The target was a DUF4440 domain-containing protein from the Terrabacteria group. Its site combined a polar, partly acidic helical surface with neighbouring loops and strands bearing exposed leucines. The binder was a nanobody, numbered here sequentially rather than by an antibody scheme.

Target sequence: MNNSVEEVREVLERYIKGTYTADIPMLESVFHIEARMTGYLGDQLLIGTPAPFIEDMGSQASMKEQGIPYQAEVRDVEVNGSVAKATVHETGFRGSAELVDHFHLLCENGEWKIISKTFTTIG

Starting nanobody: QVQLQESGGGLVQPGGSLRLSCAASGDVSRIKTVGWYRQSPGKQRELVATIFSFGFATHVYSVKGRFTISRENAKNAWYLQMNSLKPEDTGVYYCHAGFARRKESWGQGTQVTVSS

Modelled complex:
Amino acid sequence: MNNSVEEVREVLERYIKGTYTADIPMLESVFHIEARMTGYLGDQLLIGTPAPFIEDMGSQASMKEQGIPYQAEVRDVEVNGSVAKATVHETGFRGSAELVDHFHLLCENGEWKIISKTFTTIG
Amino acid sequence: QVQLQESGGGLVQPGGSLRLSCAASGDVSRIKTVGWYRQSPGKQRELVATIFSFGFATHVYSVKGRFTISRENAKNAWYLQMNSLKPEDTGVYYCHAGFARRKESWGQGTQVTVSS
């Protein structure tokens, strides 16, 4: 039995693991080629693609290597046919930042990919 | 090639303040992140704060609310404002610049000593 909720959750768990370990190929693998990343880091509005985020993750030792207490949780997964949404709540990002990420995903040719991440810092 | 030079360290009493500076020269346009790290005797070097090229800054929990990383683009300089200093903040503070593909540059370090 194909379980699309678990497939979407697995994509977001790869996003989380890729972020924690700064695994550039893993992070690239979860995003659709046309994906957008838009949101607020503090007071800064960022509108763009995943590429700057992925490049910045690769510019210093990973949070895992540095022992940073990063944690993240996948919440509110909803799947309707070949589209989905979900939320990831992050704490301890790069030290102490807390974020909420709202994701939309698409399934193309049997593969779920992130098409949109809208995010904000909440602490 | 980027060269980093820290300054601003010194001896200060508990509760005092210091401002560390990191000046960069060379091909600074390729910097993706700047971080401040510190190393106490007998311990591993640890992250204190990070600022990304697009301006977002974050700090580790132990210094949040007391330390502030910032940058001054016109001077290719980054700062660590350290307030409410405690003896456990004692150590050598290093400026770190991160680039694509995990390339990096480190400064020589500046000593911060918090003691009565």
């Amino acid at each position: 039995m194909n379980n699309s909720v678990e497939e979407v959750r697995e994509v977001l768990e790869r996003y989380i693991k890729g972020t924690y370990t700064a695994d550039i190929p893993m992070l690239e693998s979860v995003f659709h080629i046309e994906a957008r990343m838009t949101g607020y880091l503090g007071d800064q509005l960022l509108i763009g693609t995943p590429a700057p985020f992925i490049e910045d993750m690769g510019s210093q030792a990973s949070m895992k290597e540095q022992g940073i207490p990063y944690q993240a949780e996948v919440r509110d997964v909803e799947v309707n046919g070949s589209v989905a949404k979900a939320t990831v709540h992050e704490t301890g990002f790069r030290g102490s930042a807390e974020l909420v990420d709202h994701f939309h995903l698409l399934c193309e040719n049997g593969e779920w990919k992130i098409i949109s991440k809208t995010f904000t810092t909440i602490g | 090639q980027v060269q980093l030079q820290e300054s601003g360290g010194g001896l200060v009493q508990p509760g005092g303040s210091l401002r560390l500076s990191c000046a960069a020269s060379g091909d600074v346009s390729r910097i993706k992140t700047v971080g401040w790290y510190r190393q106490s005797p007998g311990k591993q070097r640890e992250l204190v704060a990070t600022i990304f090229s697009f301006g977002f800054a974050t700090h580790v929990y132990s210094v949040k609310g007391r330390f502030t990383i910032s940058r001054e683009n016109a001077k290719n300089a980054w700062y660590l404002q350290m307030n409410s200093l405690k003896p456990e903040d004692t150590g050598v503070y290093y400026c770190h610049a991160g680039f694509a593909r995990r390339k990096e540059s480190w400064g020589q370090g500046t000593q911060v000593t918090v003691s009565s």

All structures and outcomes were computational predictions, with nothing measured in the laboratory.

## Mutant 1: F56W, T58H

The CDR2 substitutions F56W and T58H were predicted to diminish binding greatly. Binder Phe56 had rested against target Leu41, Ala97 and Thr121, and binder Thr58 against target Arg94. The larger replacements may have crowded this surface, but the mutant could not be placed reliably.

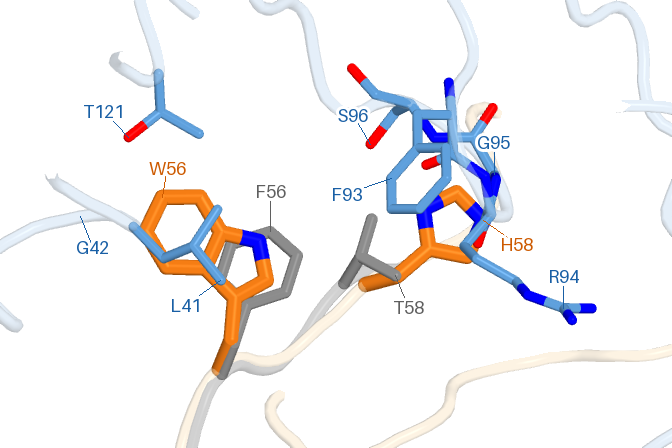
F56W and T58H overlaid on the parent pose near target Leu41, Arg94 and Thr121, with old side chains gray, new ones orange and target residues blue. The close-ups each come from a single predicted structure, whose polar contacts are dashed; the text follows the consensus of the predictions, so the two can differ.

## Mutant 2: T58I, R102F

With T58I and R102F, the nanobody was predicted to bind far more weakly. In CDR3, Arg102 had formed a salt bridge with target Glu65 and a backbone hydrogen bond with target Gly58. Phenylalanine removed that charge, while isoleucine removed the hydroxyl beside target Arg94. No dependable complex emerged.

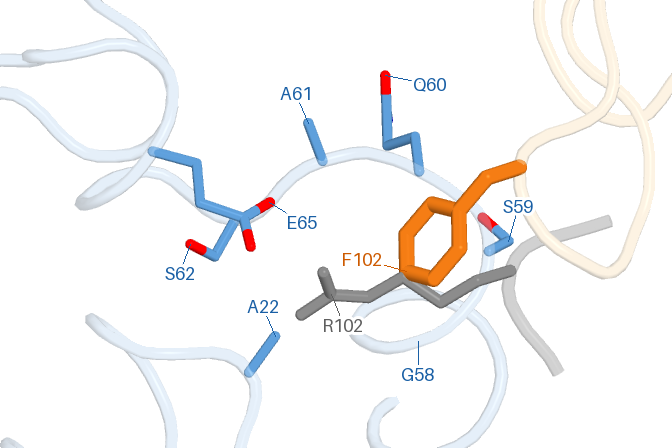
R102F beside target Gly58, Gln60 and Glu65.

## Mutant 3: T58W, G98Q

Pairing T58W with G98Q sharply diminished predicted binding. Both added bulk where small binder residues had sat, Thr58 against target Arg94 and Gly98 of CDR3 near target Ser59. Crowding was plausible, although the binding geometry remained uncertain.

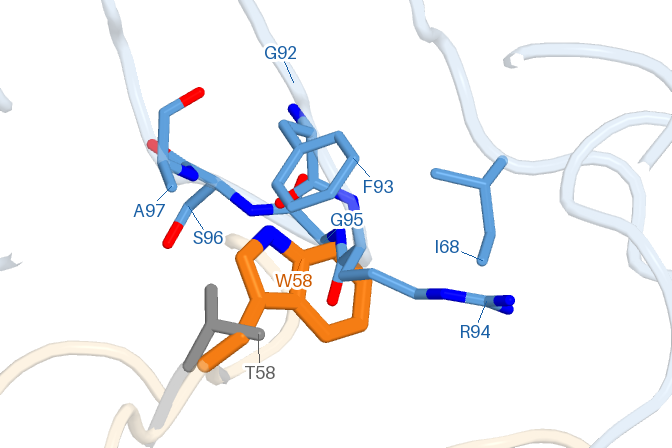
T58W overlaid on the parent pose near target Phe93, Arg94 and Ser96.

## Mutant 4: T33S, T50S, T58L

The combination of T33S, T50S and T58L was predicted to bind much more weakly. Thr33 in CDR1 had hydrogen-bonded to target Ser59 and Gln60, and Thr50 in CDR2 had grazed that glutamine. Each lost a methyl group, while leucine enlarged binder position 58. Without a trustworthy model, their effects could not be traced.

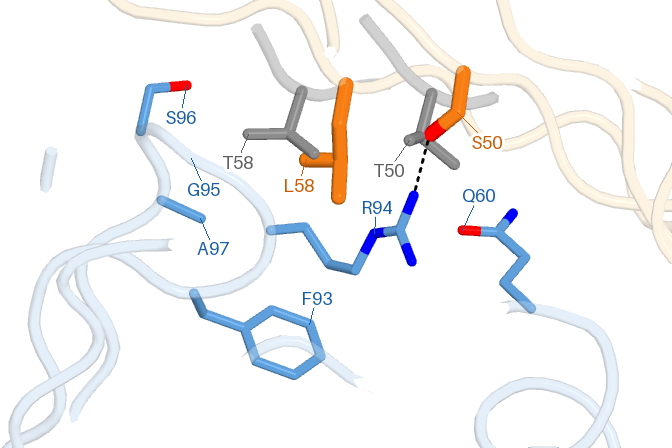
T58L and T50S near target Gln60 and Arg94.

## Mutant 5: G98S, F99V

G98S and F99V in CDR3 left predicted binding essentially unchanged. Binder Ser98 gained a hydrogen bond to target Ser59, whereas Val99 lost the phenylalanine's marginal contacts. Elsewhere, binder Tyr37 gained a hydrogen bond to target Gln60, but binder Arg102 lost its salt bridge and backbone bond. Gains and losses may have cancelled, and the starting design remained the parent sequence.

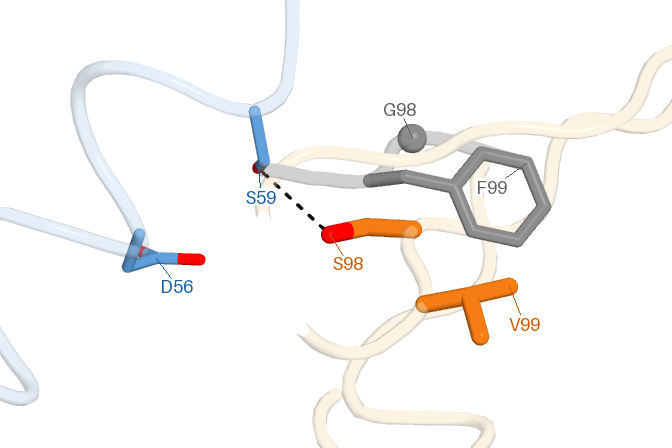
G98S and F99V beside target Asp56 and Ser59.

## Mutant 6: T33I, H59T

T33I and H59T were together predicted to boost binding. Binder Ile33 gave up the threonine's hydrogen bonds but still lay against target Gln60, suggesting that nonpolar contact sufficed there. In CDR2, Thr59 kept the bonds to target Ser96, which ran through the backbone, and framework Lys64 added another to the same serine. This mutant became the parent sequence.

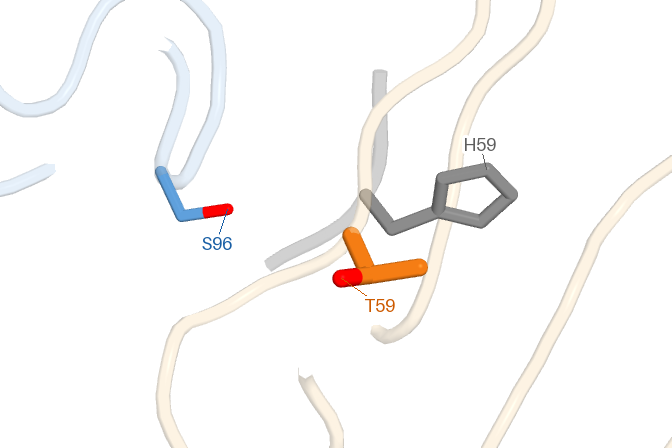
H59T beside target Ser96.

## Mutant 7: T59H, R102M

A mutant carrying T59H and R102M was predicted to bind far more weakly. Its position on the target was unresolved. Histidine had already been accommodated at binder position 59, so suspicion fell on methionine, which is long and flexible like arginine but cannot form a salt bridge with target Glu65.

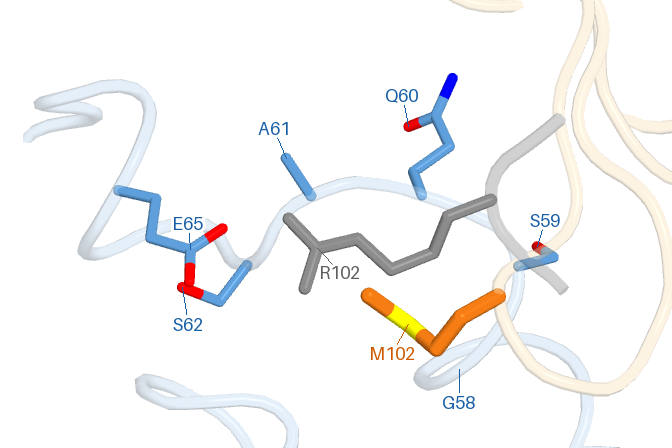
R102M near target Ser59, Gln60 and Glu65.

## Mutant 8: G55E, F56W, R102Y

G55E, F56W and R102Y were predicted to diminish binding severely. They put a charge near target Gln44, enlarged the ring touching target Leu41, Gly42 and Phe93, and removed the cation paired with target Glu65. Any of these could have contributed, and no credible arrangement was obtained.

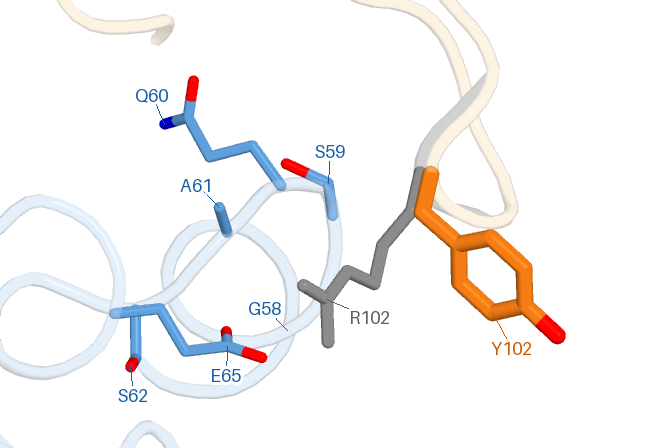
R102Y overlaid on the parent pose near target Gln60 and Glu65.

## Mutant 9: F99Q, A100P

After F99Q and A100P, the nanobody was predicted to bind more tightly. Both original CDR3 residues had only brushed target Ser59. Binder Gln99 now made a backbone hydrogen bond with that serine, and Pro100 leaned on target Glu55. In CDR1, Lys32 gained a salt bridge to target Asp56, which binder Ile33 also reached. Proline may have stiffened the loop against the helix, though its effect was not isolated. Both substitutions were carried forward.

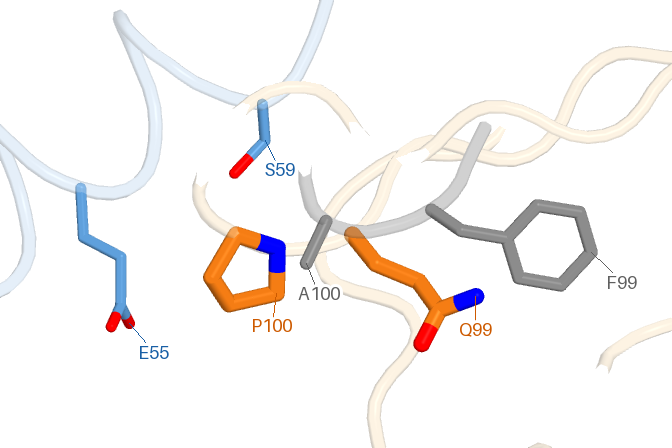
A100P and F99Q beside target Glu55 and Ser59.

## Mutant 10: T59Y, P100H

Introducing T59Y and P100H greatly diminished predicted binding. Binder Tyr59 preserved the backbone bonds to target Ser96, but His100 lost the proline's contact with target Glu55, and binder Lys32 lost its salt bridge to target Asp56. This suggested a loosened hold on the helix, without excluding a cost from tyrosine.

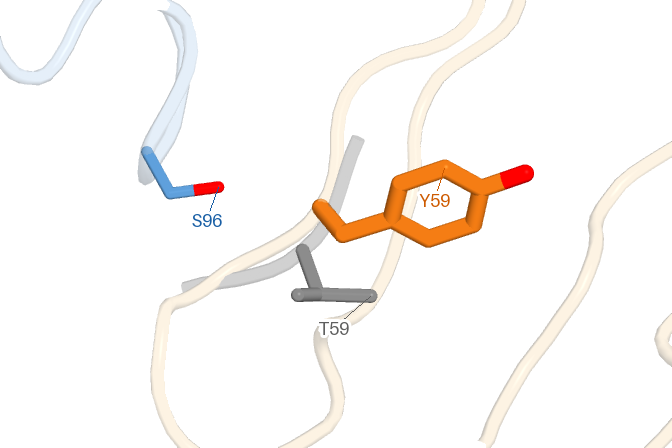
T59Y beside target Ser96.

## Mutant 11: F52L, F56Y, R102P

With F52L, F56Y and R102P, binding was predicted to be much weaker. Phe52 in CDR2 had spanned target Leu41 and Arg94, and leucine offered less surface. Tyrosine added a hydroxyl near target Leu41, while proline removed the charge and backbone NH of binder Arg102. The model was too uncertain to show which mattered.

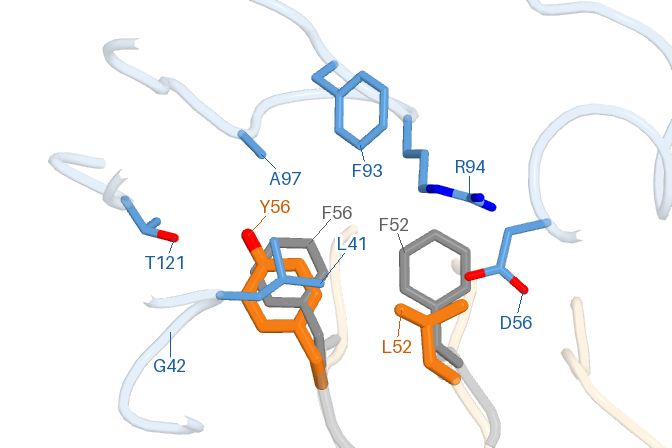
F56Y and F52L near target Leu41, Arg94 and Ala97.

## Mutant 12: F56L, T58S

The F56L and T58S mutant was predicted to bind about as tightly as the parent sequence. Binder Leu56 found hydrophobic partners in target Leu41, Phe93 and Leu99, and the smaller Ser58 hydrogen-bonded to the target backbone around Arg94. Loss of the salt bridge between binder Lys32 and target Asp56 may have offset these gains. Neither substitution was retained.

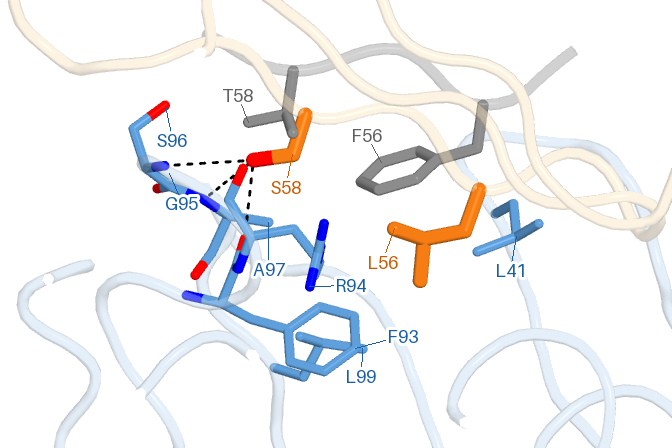
T58S and F56L near target Leu41, Phe93, Arg94 and Leu99.

## Mutant 13: P100H, R102I

P100H with R102I was predicted to diminish binding drastically. CDR3 lost both the proline that had met target Glu55 and the arginine that had paired with target Glu65. Two footholds had probably been disturbed, although the new contacts could not be established.

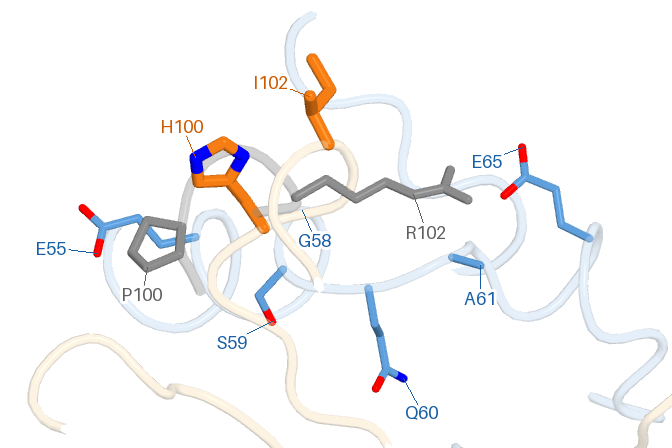
R102I and P100H near target Glu55, Gln60 and Glu65.

## Mutant 14: T50S, F52H

T50S and F52H yielded a nanobody predicted to bind far more weakly. Binder position 50 remained peripheral. Binder His52 hydrogen-bonded to target Asp56 but abandoned target Leu41 and Arg94, and binder Lys32 lost its salt bridge to that aspartate. The new polar bond seemed a poor exchange for the phenylalanine's broad hydrophobic contact.

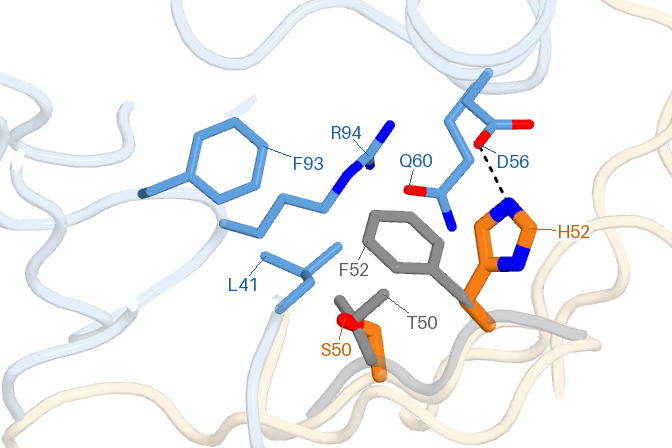
F52H and T50S near target Leu41, Asp56 and Arg94.

## Mutant 15: T58F, R102V

Combining T58F and R102V steeply diminished predicted binding. A bulky ring replaced the threonine beside target Arg94, and valine had neither the reach nor the charge to engage target Glu65. The complex could not be modelled with confidence, so both explanations remained inferences.

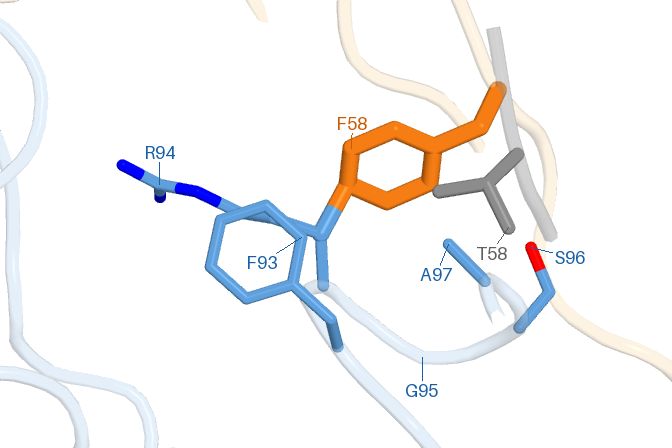
T58F beside target Phe93, Arg94 and Ser96.

## Mutant 16: I33L, T59H, R101G

I33L, T59H and R101G were jointly predicted to boost binding. Binder Leu33 stayed against target Gln60, His59 kept the backbone bonds to target Ser96, and Gly101, like the arginine before it, only skimmed target Gly58. Contact with target Asp56 shifted from binder position 33 to Lys32. These small changes did not clearly explain the gain. All three substitutions were kept.

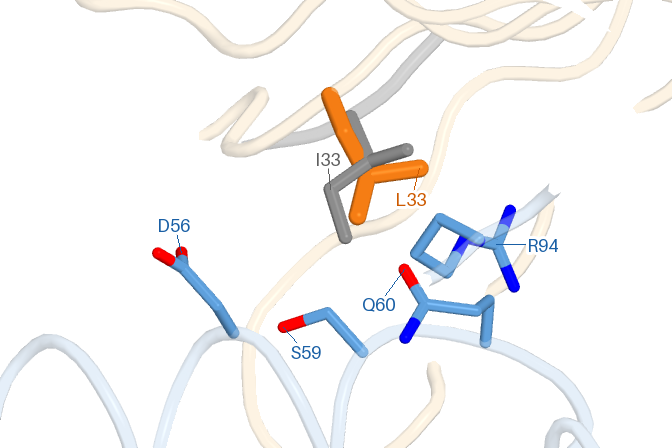
I33L near target Asp56, Ser59 and Gln60.

## What the predictions favored

Mutant 16 was the best design and was predicted to bind far more tightly than the starting nanobody, from which it differed by T33L, F99Q, A100P and R101G.

Final sequence: QVQLQESGGGLVQPGGSLRLSCAASGDVSRIKLVGWYRQSPGKQRELVATIFSFGFATHVYSVKGRFTISRENAKNAWYLQMNSLKPEDTGVYYCHAGQPGRKESWGQGTQVTVSS

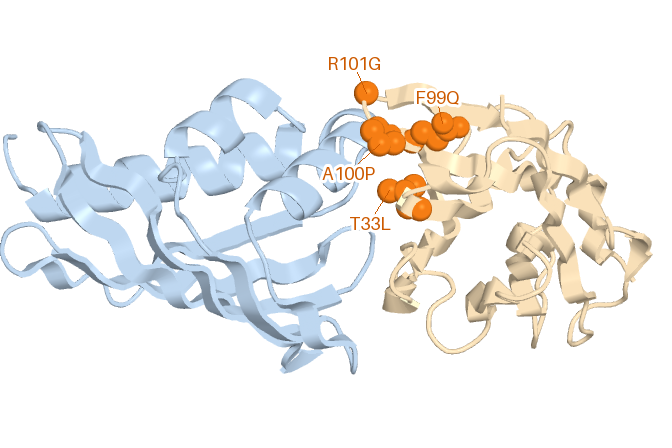
The final complex, with the target pale blue, the binder pale orange and side chains differing from the start as orange spheres.

Along the target's helical surface, the predictions favored positive charges at binder Lys32 and Arg102, facing target Glu55, Asp56 and Glu65, supported by leucine or isoleucine at binder position 33 and the Gln99–Pro100 pair. Around target Leu41, they favored hydrophobic CDR2 residues: Phe52, Phe54 (never varied) and Phe56, with Leu56 tolerated alongside Ser58. The target loop around Arg94 and Ser96 suited a small hydroxyl-bearing residue at binder position 58 and backbone pairing from histidine or threonine at 59.

The binder changes to avoid were larger side chains at 56 or 58 and replacement of Phe52, Pro100 or Arg102. These always accompanied large predicted losses, although none was tested alone.